Substitutions in a nanobody against a DUF7718 protein

The target was the DUF7718 domain-containing protein from Candidatus Hakubella thermalkaliphila.

Target sequence: MPTQEKWTNRLTHQDRIEVRITKRGKEVLHFSVQYLAEMAGDWKPIMRYDTAHGGPHMDISRPDGTAERRWLKISDPGVALNYAISDIQERWESYRAEYERGRRLK

Starting nanobody, numbered sequentially along the chain: QVQLQQSGGGLVQAGGSLRLSCAASGRTSSIFAMGWFRQAPGKEREFVGGIRIGFEGTTYADSVRGRFTISRDDAKATVYLQMNSLKPEDTAVYYCATASRYSDSWSPSNFDIWGQGTQVTVSS

A model of the two together, with the target as the first chain:
Amino acid sequence: MPTQEKWTNRLTHQDRIEVRITKRGKEVLHFSVQYLAEMAGDWKPIMRYDTAHGGPHMDISRPDGTAERRWLKISDPGVALNYAISDIQERWESYRAEYERGRRLK
Amino acid sequence: QVQLQQSGGGLVQAGGSLRLSCAASGRTSSIFAMGWFRQAPGKEREFVGGIRIGFEGTTYADSVRGRFTISRDDAKATVYLQMNSLKPEDTAVYYCATASRYSDSWSPSNFDIWGQGTQVTVSS
Repeated sequence: MPTQEKWTNRLTHQDRIEVRITKRGKEVLHFSVQYLAEMAGDWKPIMRYDTAHGGPHMDISRPDGTAERRWLKISDPGVALNYAISDIQERWESYRAEYERGRRLK
Repeated sequence: QVQLQQSGGGLVQAGGSLRLSCAASGRTSSIFAMGWFRQAPGKEREFVGGIRIGFEGTTYADSVRGRFTISRDDAKATVYLQMNSLKPEDTAVYYCATASRYSDSWSPSNFDIWGQGTQVTVSS
């Protein structure tokens, strides 16, 4: 039977990663890894990796309510999960900065 | 740190083809995107095309779409620019560049490390 795991990793007091994983034994079937940032007293979803809609992909949120989807070349969910966590841990500041830049340009 | 080495370029007649290469070395795992840019005399450096490492798809400037193709050899950390149906207005110094951080835009200001440049001259 598949099991589900959920956990949160705080990057700073204003930045966190939320992870949801569906497994069968040690095999990753599905995941969602979301980076959220607190801005002006509200937690904003900045970007997310997940396996919905037919495979691993990244959705990047914009302040105007739109989002852009980019498909990973990685097809194995377990490999994609590790990639997603590492990417956010390394690059969350730039994801946040780009989102904030979009707010200033309006 | 990342180092970029470009190769290819030169003189070719209009309608001809050239293939440029950009080999990355050093901390290549930090590369998020690789792009090709060009600068003609008296003009601003402009985007030609690019790829985000690990993601599907390539992006091209309208002026080269359908004529230029970007490909990548994952094993060699090398990106290629195949330029077909070359026109005199394609004459420029071509640069490859890498970005280690995310950005929505292909502006030159978002790229951290630049190759040395290679001259492409297209005669009529």

Nothing was measured at the bench: the structures and the effects on binding were all computed.

1. We began with p.Ser29Phe, in CDR1 of the starting design, our first template. Ser29 only grazed the target's Arg91. The variant was predicted to bind far more weakly, and the template stayed. The nanobody could no longer be placed reliably on the target, and so faint an original contact did not explain why.

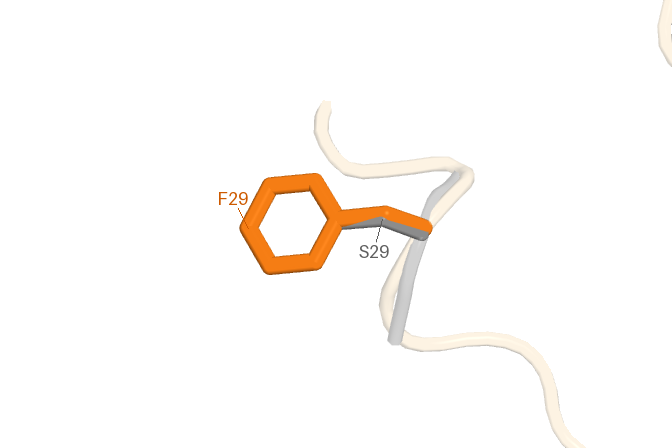
The p.Ser29Phe site, with no target residue near enough to draw; close-ups show old side chains in gray, new ones in orange and target residues in blue. The close-ups each come from a single predicted structure, whose polar contacts are dashed; only those that persist from model to model count as bonds in the text.

2. Next came p.Ser30Leu + p.Phe55Tyr. Ser30 made a backbone hydrogen bond to the target's Arg91, while Phe55, in CDR2, nestled against the target's Tyr49, Met58, Arg70 and Leu72. The modelled interaction got much weaker, and neither substitution was kept. No dependable structure emerged. A tyrosine hydroxyl may have been awkward in that largely greasy patch, but the leucine could equally have been responsible.

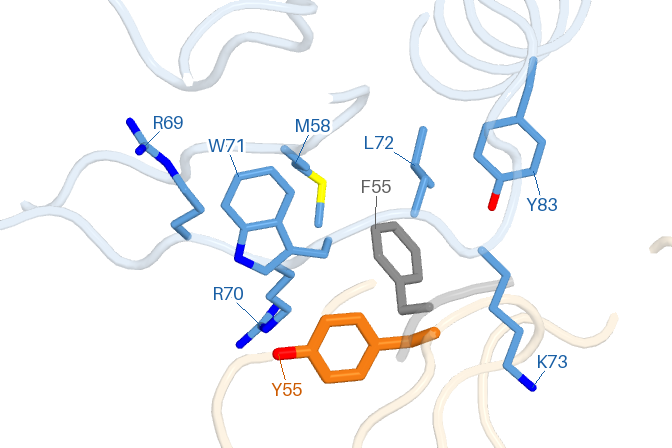
The p.Phe55Tyr substitution beside target residues including Met58, Arg70, Leu72 and Tyr83.

3. In CDR3, we had p.Arg101Leu + p.Tyr102Arg. The binder's Arg101 rested on the target's Ser94, near the target's own Arg101. Tyr102 lay against the target's Ile60, Tyr95 and Glu98, with a hydrogen bond to Arg70 and a backbone one to Ser94. The pair was predicted to be very harmful and was dropped. Its contacts were uncertain, though trading a ring for a positive charge near the target's Arg70 was one plausible cost.

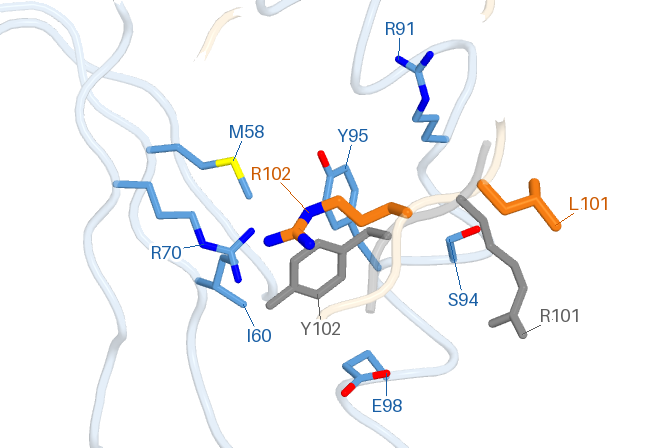
The p.Arg101Leu + p.Tyr102Arg pair with the target's Ile60, Arg70, Ser94, Tyr95 and Glu98.

4. Back in CDR2 came p.Gly54Gln + p.Phe55Leu. Gly54 was hydrogen-bonded, backbone to backbone, with the target's Lys73, and Phe55 covered the patch around the target's Met58. Predicted binding was far weaker, so the template stood. With no trustworthy placement, I could only suspect that glutamine crowded the backbone pairing, that leucine underfilled the patch, or both.

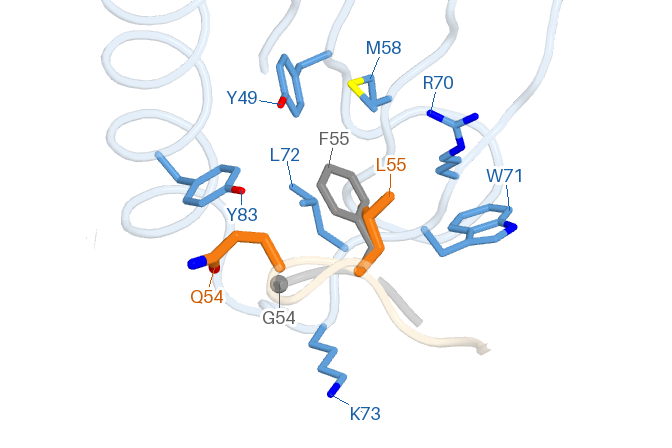
The p.Gly54Gln + p.Phe55Leu pair with the target's Tyr49, Met58, Leu72, Lys73 and Tyr83.

5. With p.Ser29Tyr, we returned to the CDR1 serine that brushed the target's Arg91. This substitution was predicted to be very harmful and was set aside. The binding arrangement was again unresolved. Two aromatic residues had now fared badly here as lone substitutions, for no reason evident in the contacts.

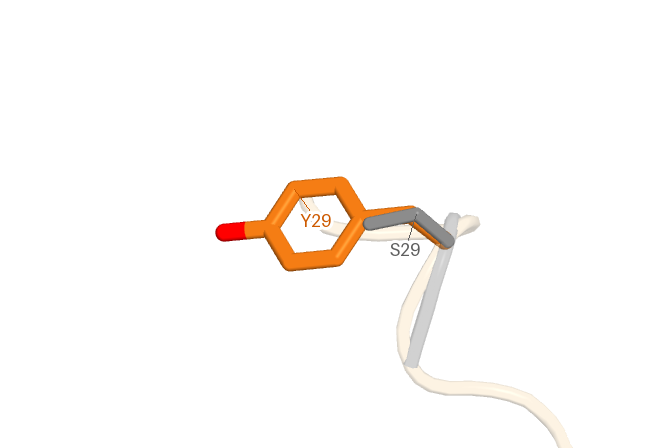
The p.Ser29Tyr site, with no target residue close enough to show.

6. Two residues along, p.Ile31Val shortened a side chain that had only glancing contact with the target's Arg91. It was predicted to be harmless but offered no gain, so the template kept isoleucine. Valine touched Arg91 just as lightly, suggesting that the extra carbon did little at the interface.

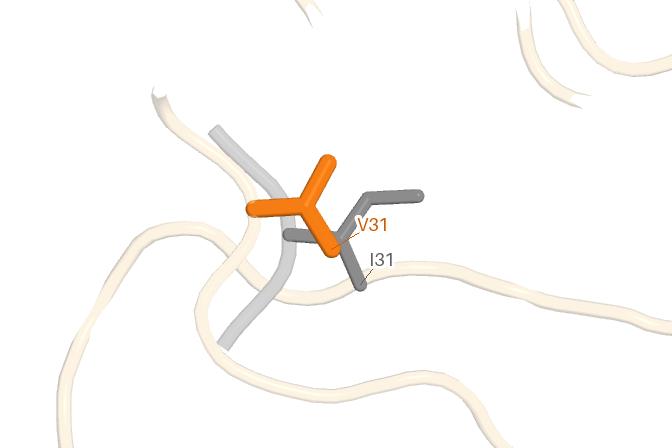
The p.Ile31Val site, without any target residue in drawing range.

7. Then came p.Ser29Phe + p.Gly54Ala, changing the serine at the fringe of the target's Arg91 and the glycine paired with the target's Lys73 backbone. This variant was predicted to bind more tightly, and it became the template. Ala54 kept the backbone bond and set its methyl group against the target's Tyr83, while the binder's framework Arg72 gained contact with Lys73. Phe29 still hardly reached Arg91. Since p.Ser29Phe alone had done so poorly, alanine made the difference between those two variants, perhaps by filling a small gap and stiffening the loop. Whether Phe29 contributed anything alongside it remained open.

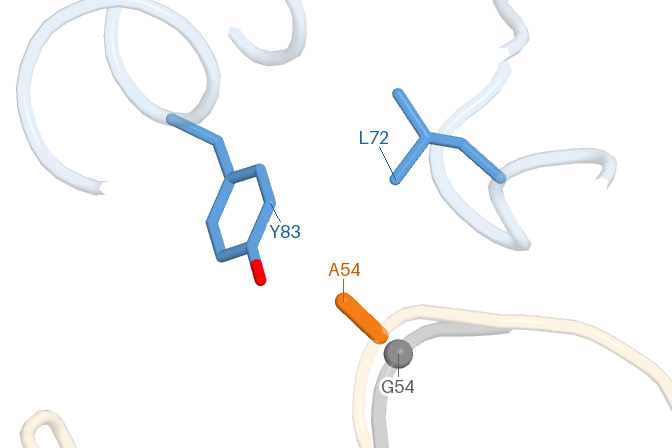
The p.Gly54Ala substitution with the target's Leu72 and Tyr83.

8. On that template, p.Tyr102Phe removed the hydroxyl that bonded to the target's Arg70, from a ring lying against the target's Ile60, Ser94, Tyr95 and Glu98. The modelled interaction was essentially unchanged, and tyrosine stayed. Phenylalanine lost the Arg70 bond but preserved the ring contacts and the backbone bond to Ser94. Apparently the ring mattered more than its hydroxyl.

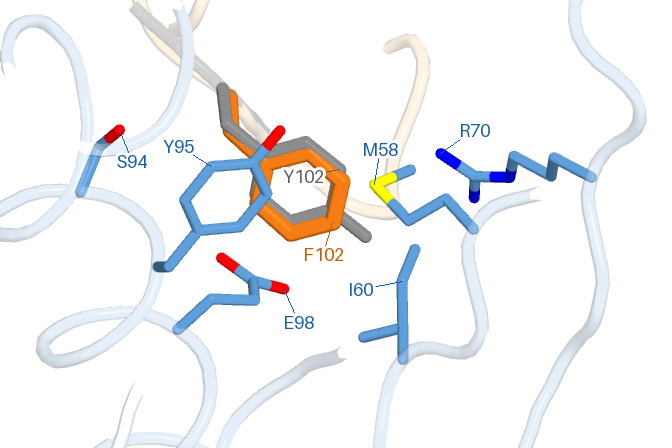
The p.Tyr102Phe substitution among the target's Ile60, Arg70, Ser94, Tyr95 and Glu98.

9. The substitution p.Ala54Tyr replaced the alanine that touched the target's Tyr83 and paired with its Lys73 backbone. The variant was predicted to bind much more weakly, so alanine remained. No convincing complex was found. A space suited to a methyl group probably could not take a whole ring without prying the backbones apart.

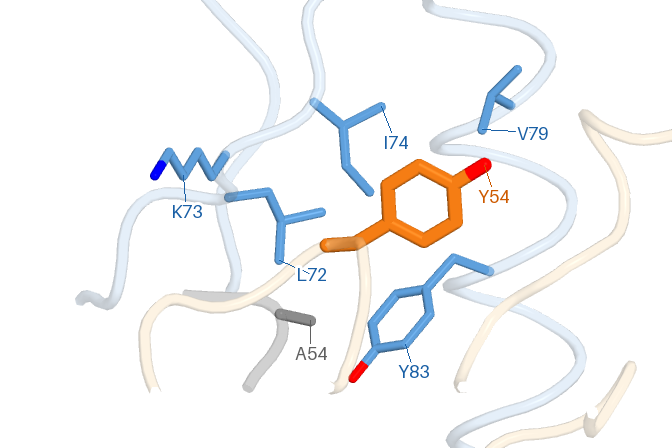
The p.Ala54Tyr substitution with the target's Leu72, Lys73, Ile74, Val79 and Tyr83.

10. Next door, p.Phe55Asp exchanged the ring seated among the target's Tyr49, Met58, Arg70 and Leu72 for a short acid. The modelled interaction got far weaker, and Phe55 was retained. The new contacts could not be assigned. Although Arg70 offered an opposite charge, aspartate likely gave up too much nonpolar contact, and stripping water from a carboxylate is costly.

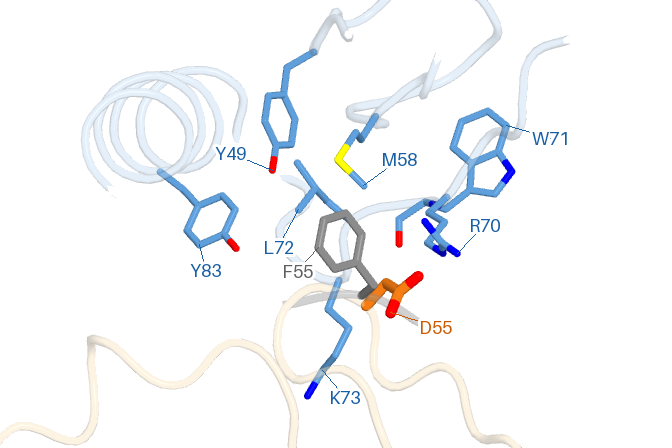
The p.Phe55Asp substitution facing the target's Tyr49, Met58, Arg70 and Leu72.

11. In p.Tyr102Val, a branched aliphatic residue replaced the CDR3 ring that spanned the target's Ile60, Ser94, Tyr95 and Glu98. This was predicted to be very harmful and was discarded. The complex had no reliable geometry, but the contrast with phenylalanine suggested that being hydrophobic was insufficient without a ring's reach and flat face.

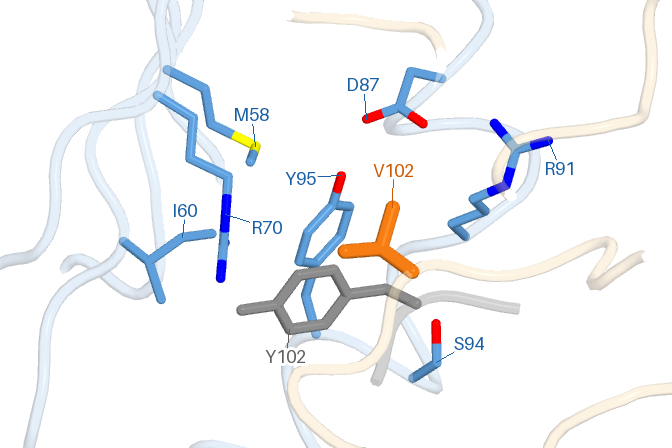
The p.Tyr102Val substitution near the target's Met58, Ile60, Ser94 and Tyr95.

12. The variant p.Ile53Ala + p.Arg101Gln altered CDR2 and CDR3 together. Ile53 skimmed the target's Lys73, and the binder's Arg101 leaned on the target's Ser94. Much weaker binding was predicted, leaving the template as it was. The nanobody's position was uncertain. Ile53 may have supported its loop's shape, or the arginine's contact may have mattered; the two effects could not be separated.

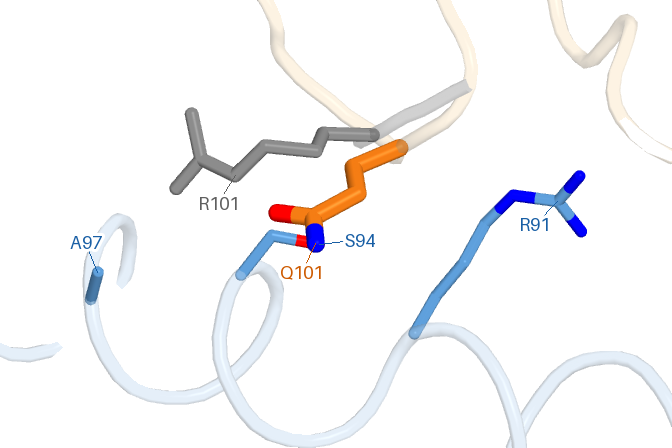
The p.Arg101Gln substitution with the target's Arg91, Ser94 and Ala97.

13. With p.Tyr102His, a different ring took over from the tyrosine that bonded to the target's Arg70 and lay on its Ile60, Ser94, Tyr95 and Glu98. The modelled interaction got weaker, and histidine was not adopted. It kept the Arg70 bond, the backbone bond to Ser94 and most of the packing, except against Ser94. A smaller, more polar ring seemed only a partial replacement, even with the hydrogen bonds intact.

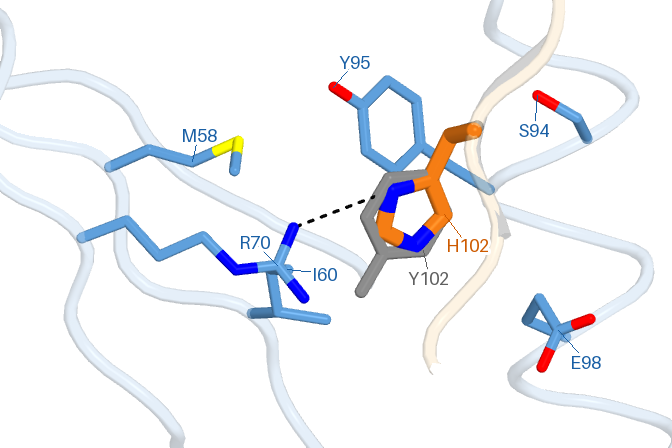
The p.Tyr102His substitution amid the target's Ile60, Arg70, Ser94, Tyr95 and Glu98.

14. Both residues changed by p.Ala54Thr + p.Glu56Asp paired with the target's backbone: Ala54 with Lys73, and Glu56 with Trp71. They also touched the target's Tyr83 and Lys73, respectively. The combination was predicted to be very harmful and went no further. Lacking a credible structure, I could only infer that branched threonine, shorter aspartate or both had disturbed the pairing.

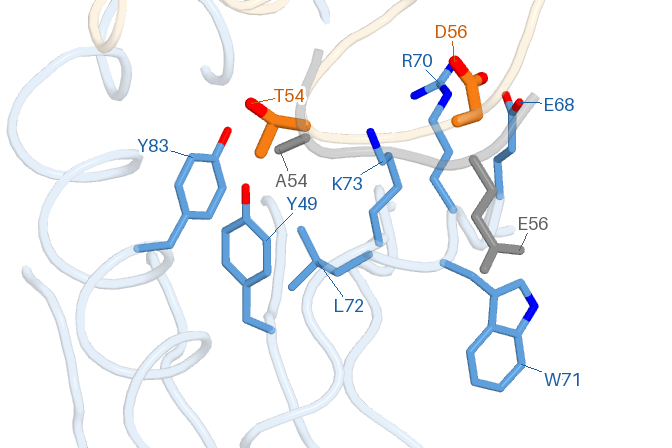
The p.Ala54Thr + p.Glu56Asp pair alongside the target's Trp71, Leu72, Lys73 and Tyr83.

15. The variant p.Phe55Leu + p.Tyr102Asn replaced two rings, one by the target's Met58 and Leu72, the other by its Ile60 and Tyr95. It was predicted to bind far more weakly, and both rings stayed in the template. No well-defined complex resulted. Lost packing was the likely cause, though neither substitution was examined alone.

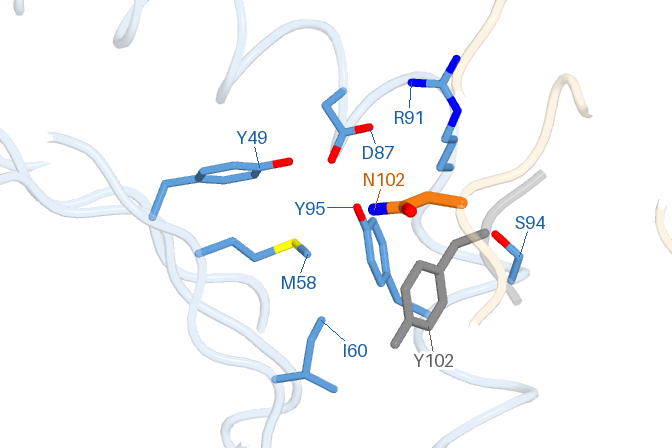
The p.Tyr102Asn substitution with the target's Met58, Ile60, Ser94 and Tyr95.

16. Further along CDR3 came p.Asp104Ser. Asp104 formed a salt bridge with the target's Arg70, while touching its Glu98 and lying near its Glu68. The substitution was predicted to be helpful, and this variant became the template. Ser104 hydrogen-bonded to Glu98; the salt bridge disappeared, as did the bond from the binder's Tyr102 to Arg70. Replacing repulsion between acids with a neutral hydrogen bond apparently outweighed both losses.

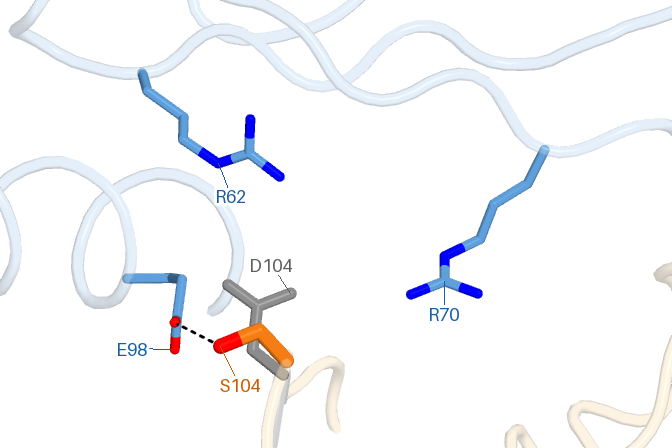
The p.Asp104Ser substitution with the target's Arg62, Arg70 and Glu98.

17. From there we had p.Tyr102Phe + p.Ser104Ile. Tyr102 sat against the target's Ile60, Tyr95 and Glu98, with a backbone bond to Ser94, and Ser104 bonded to that same Glu98. The modelled interaction got weaker, so the template stood. Phe102 kept those contacts and added packing on Ser94. Ile104 touched Glu98 without a hydrogen bond, although the binder's Ser103 gained one to it. Because p.Tyr102Phe had been neutral on the previous template, a greasy isoleucine beside an acid was the likelier, though unproven, cause.

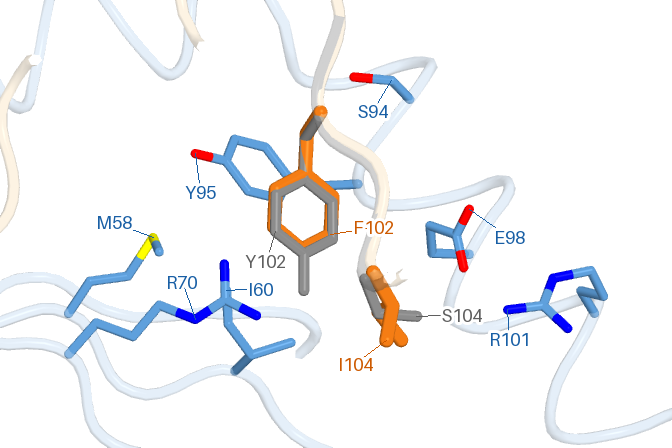
The p.Tyr102Phe + p.Ser104Ile pair with the target's Ile60, Ser94, Tyr95 and Glu98.

The best design overall was variant 16, carrying p.Ser29Phe + p.Gly54Ala + p.Asp104Ser. It was predicted to bind far more tightly than the starting nanobody, with a confidently modelled interface.

Final sequence: QVQLQQSGGGLVQAGGSLRLSCAASGRTFSIFAMGWFRQAPGKEREFVGGIRIAFEGTTYADSVRGRFTISRDDAKATVYLQMNSLKPEDTAVYYCATASRYSSSWSPSNFDIWGQGTQVTVSS

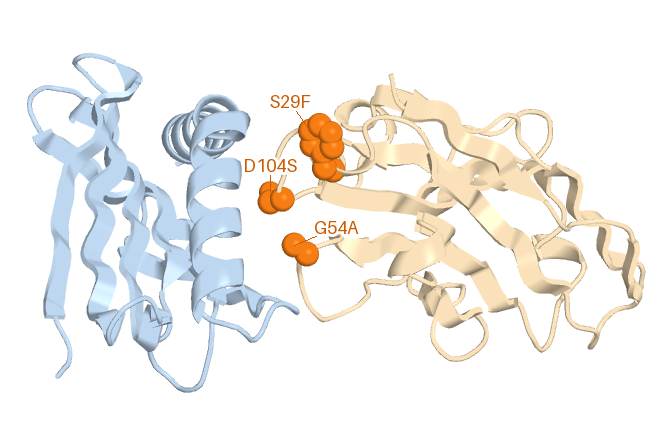
The whole final complex, with the target in pale blue, the binder in pale orange and side chains that differ from the start as orange spheres.

So what did this target want? The predictions favored two aromatic anchors on the binder. Phe55 occupied the patch formed by the target's Tyr49, Met58, Arg70 and Leu72, and tyrosine or phenylalanine at position 102 covered the target's Ile60, Tyr95 and Glu98. Near each anchor, they favored a small residue: alanine at 54, against the target's Tyr83, and a neutral, hydrogen-bonding serine at 104, facing its Glu98.

Backbone hydrogen bonds framed the modelled interface, linking binder positions 54 and 56 to the target's Lys73 and Trp71, and positions 30 and 100 to its Arg91. The binder's Phe32, Arg52 and Arg101 rested on the target's Arg91, Arg70 and Ser94, respectively. From the framework, Arg72 touched the target's Lys73, and Asp74 formed a salt bridge with it.

The predictions argued against a bulky residue at binder position 54, an acid at 55, a smaller side chain at 102, and an aromatic residue at 29 while 54 was still glycine. At 104, they probably disfavored a greasy side chain, and they preferred serine to an acid, even one that made a salt bridge.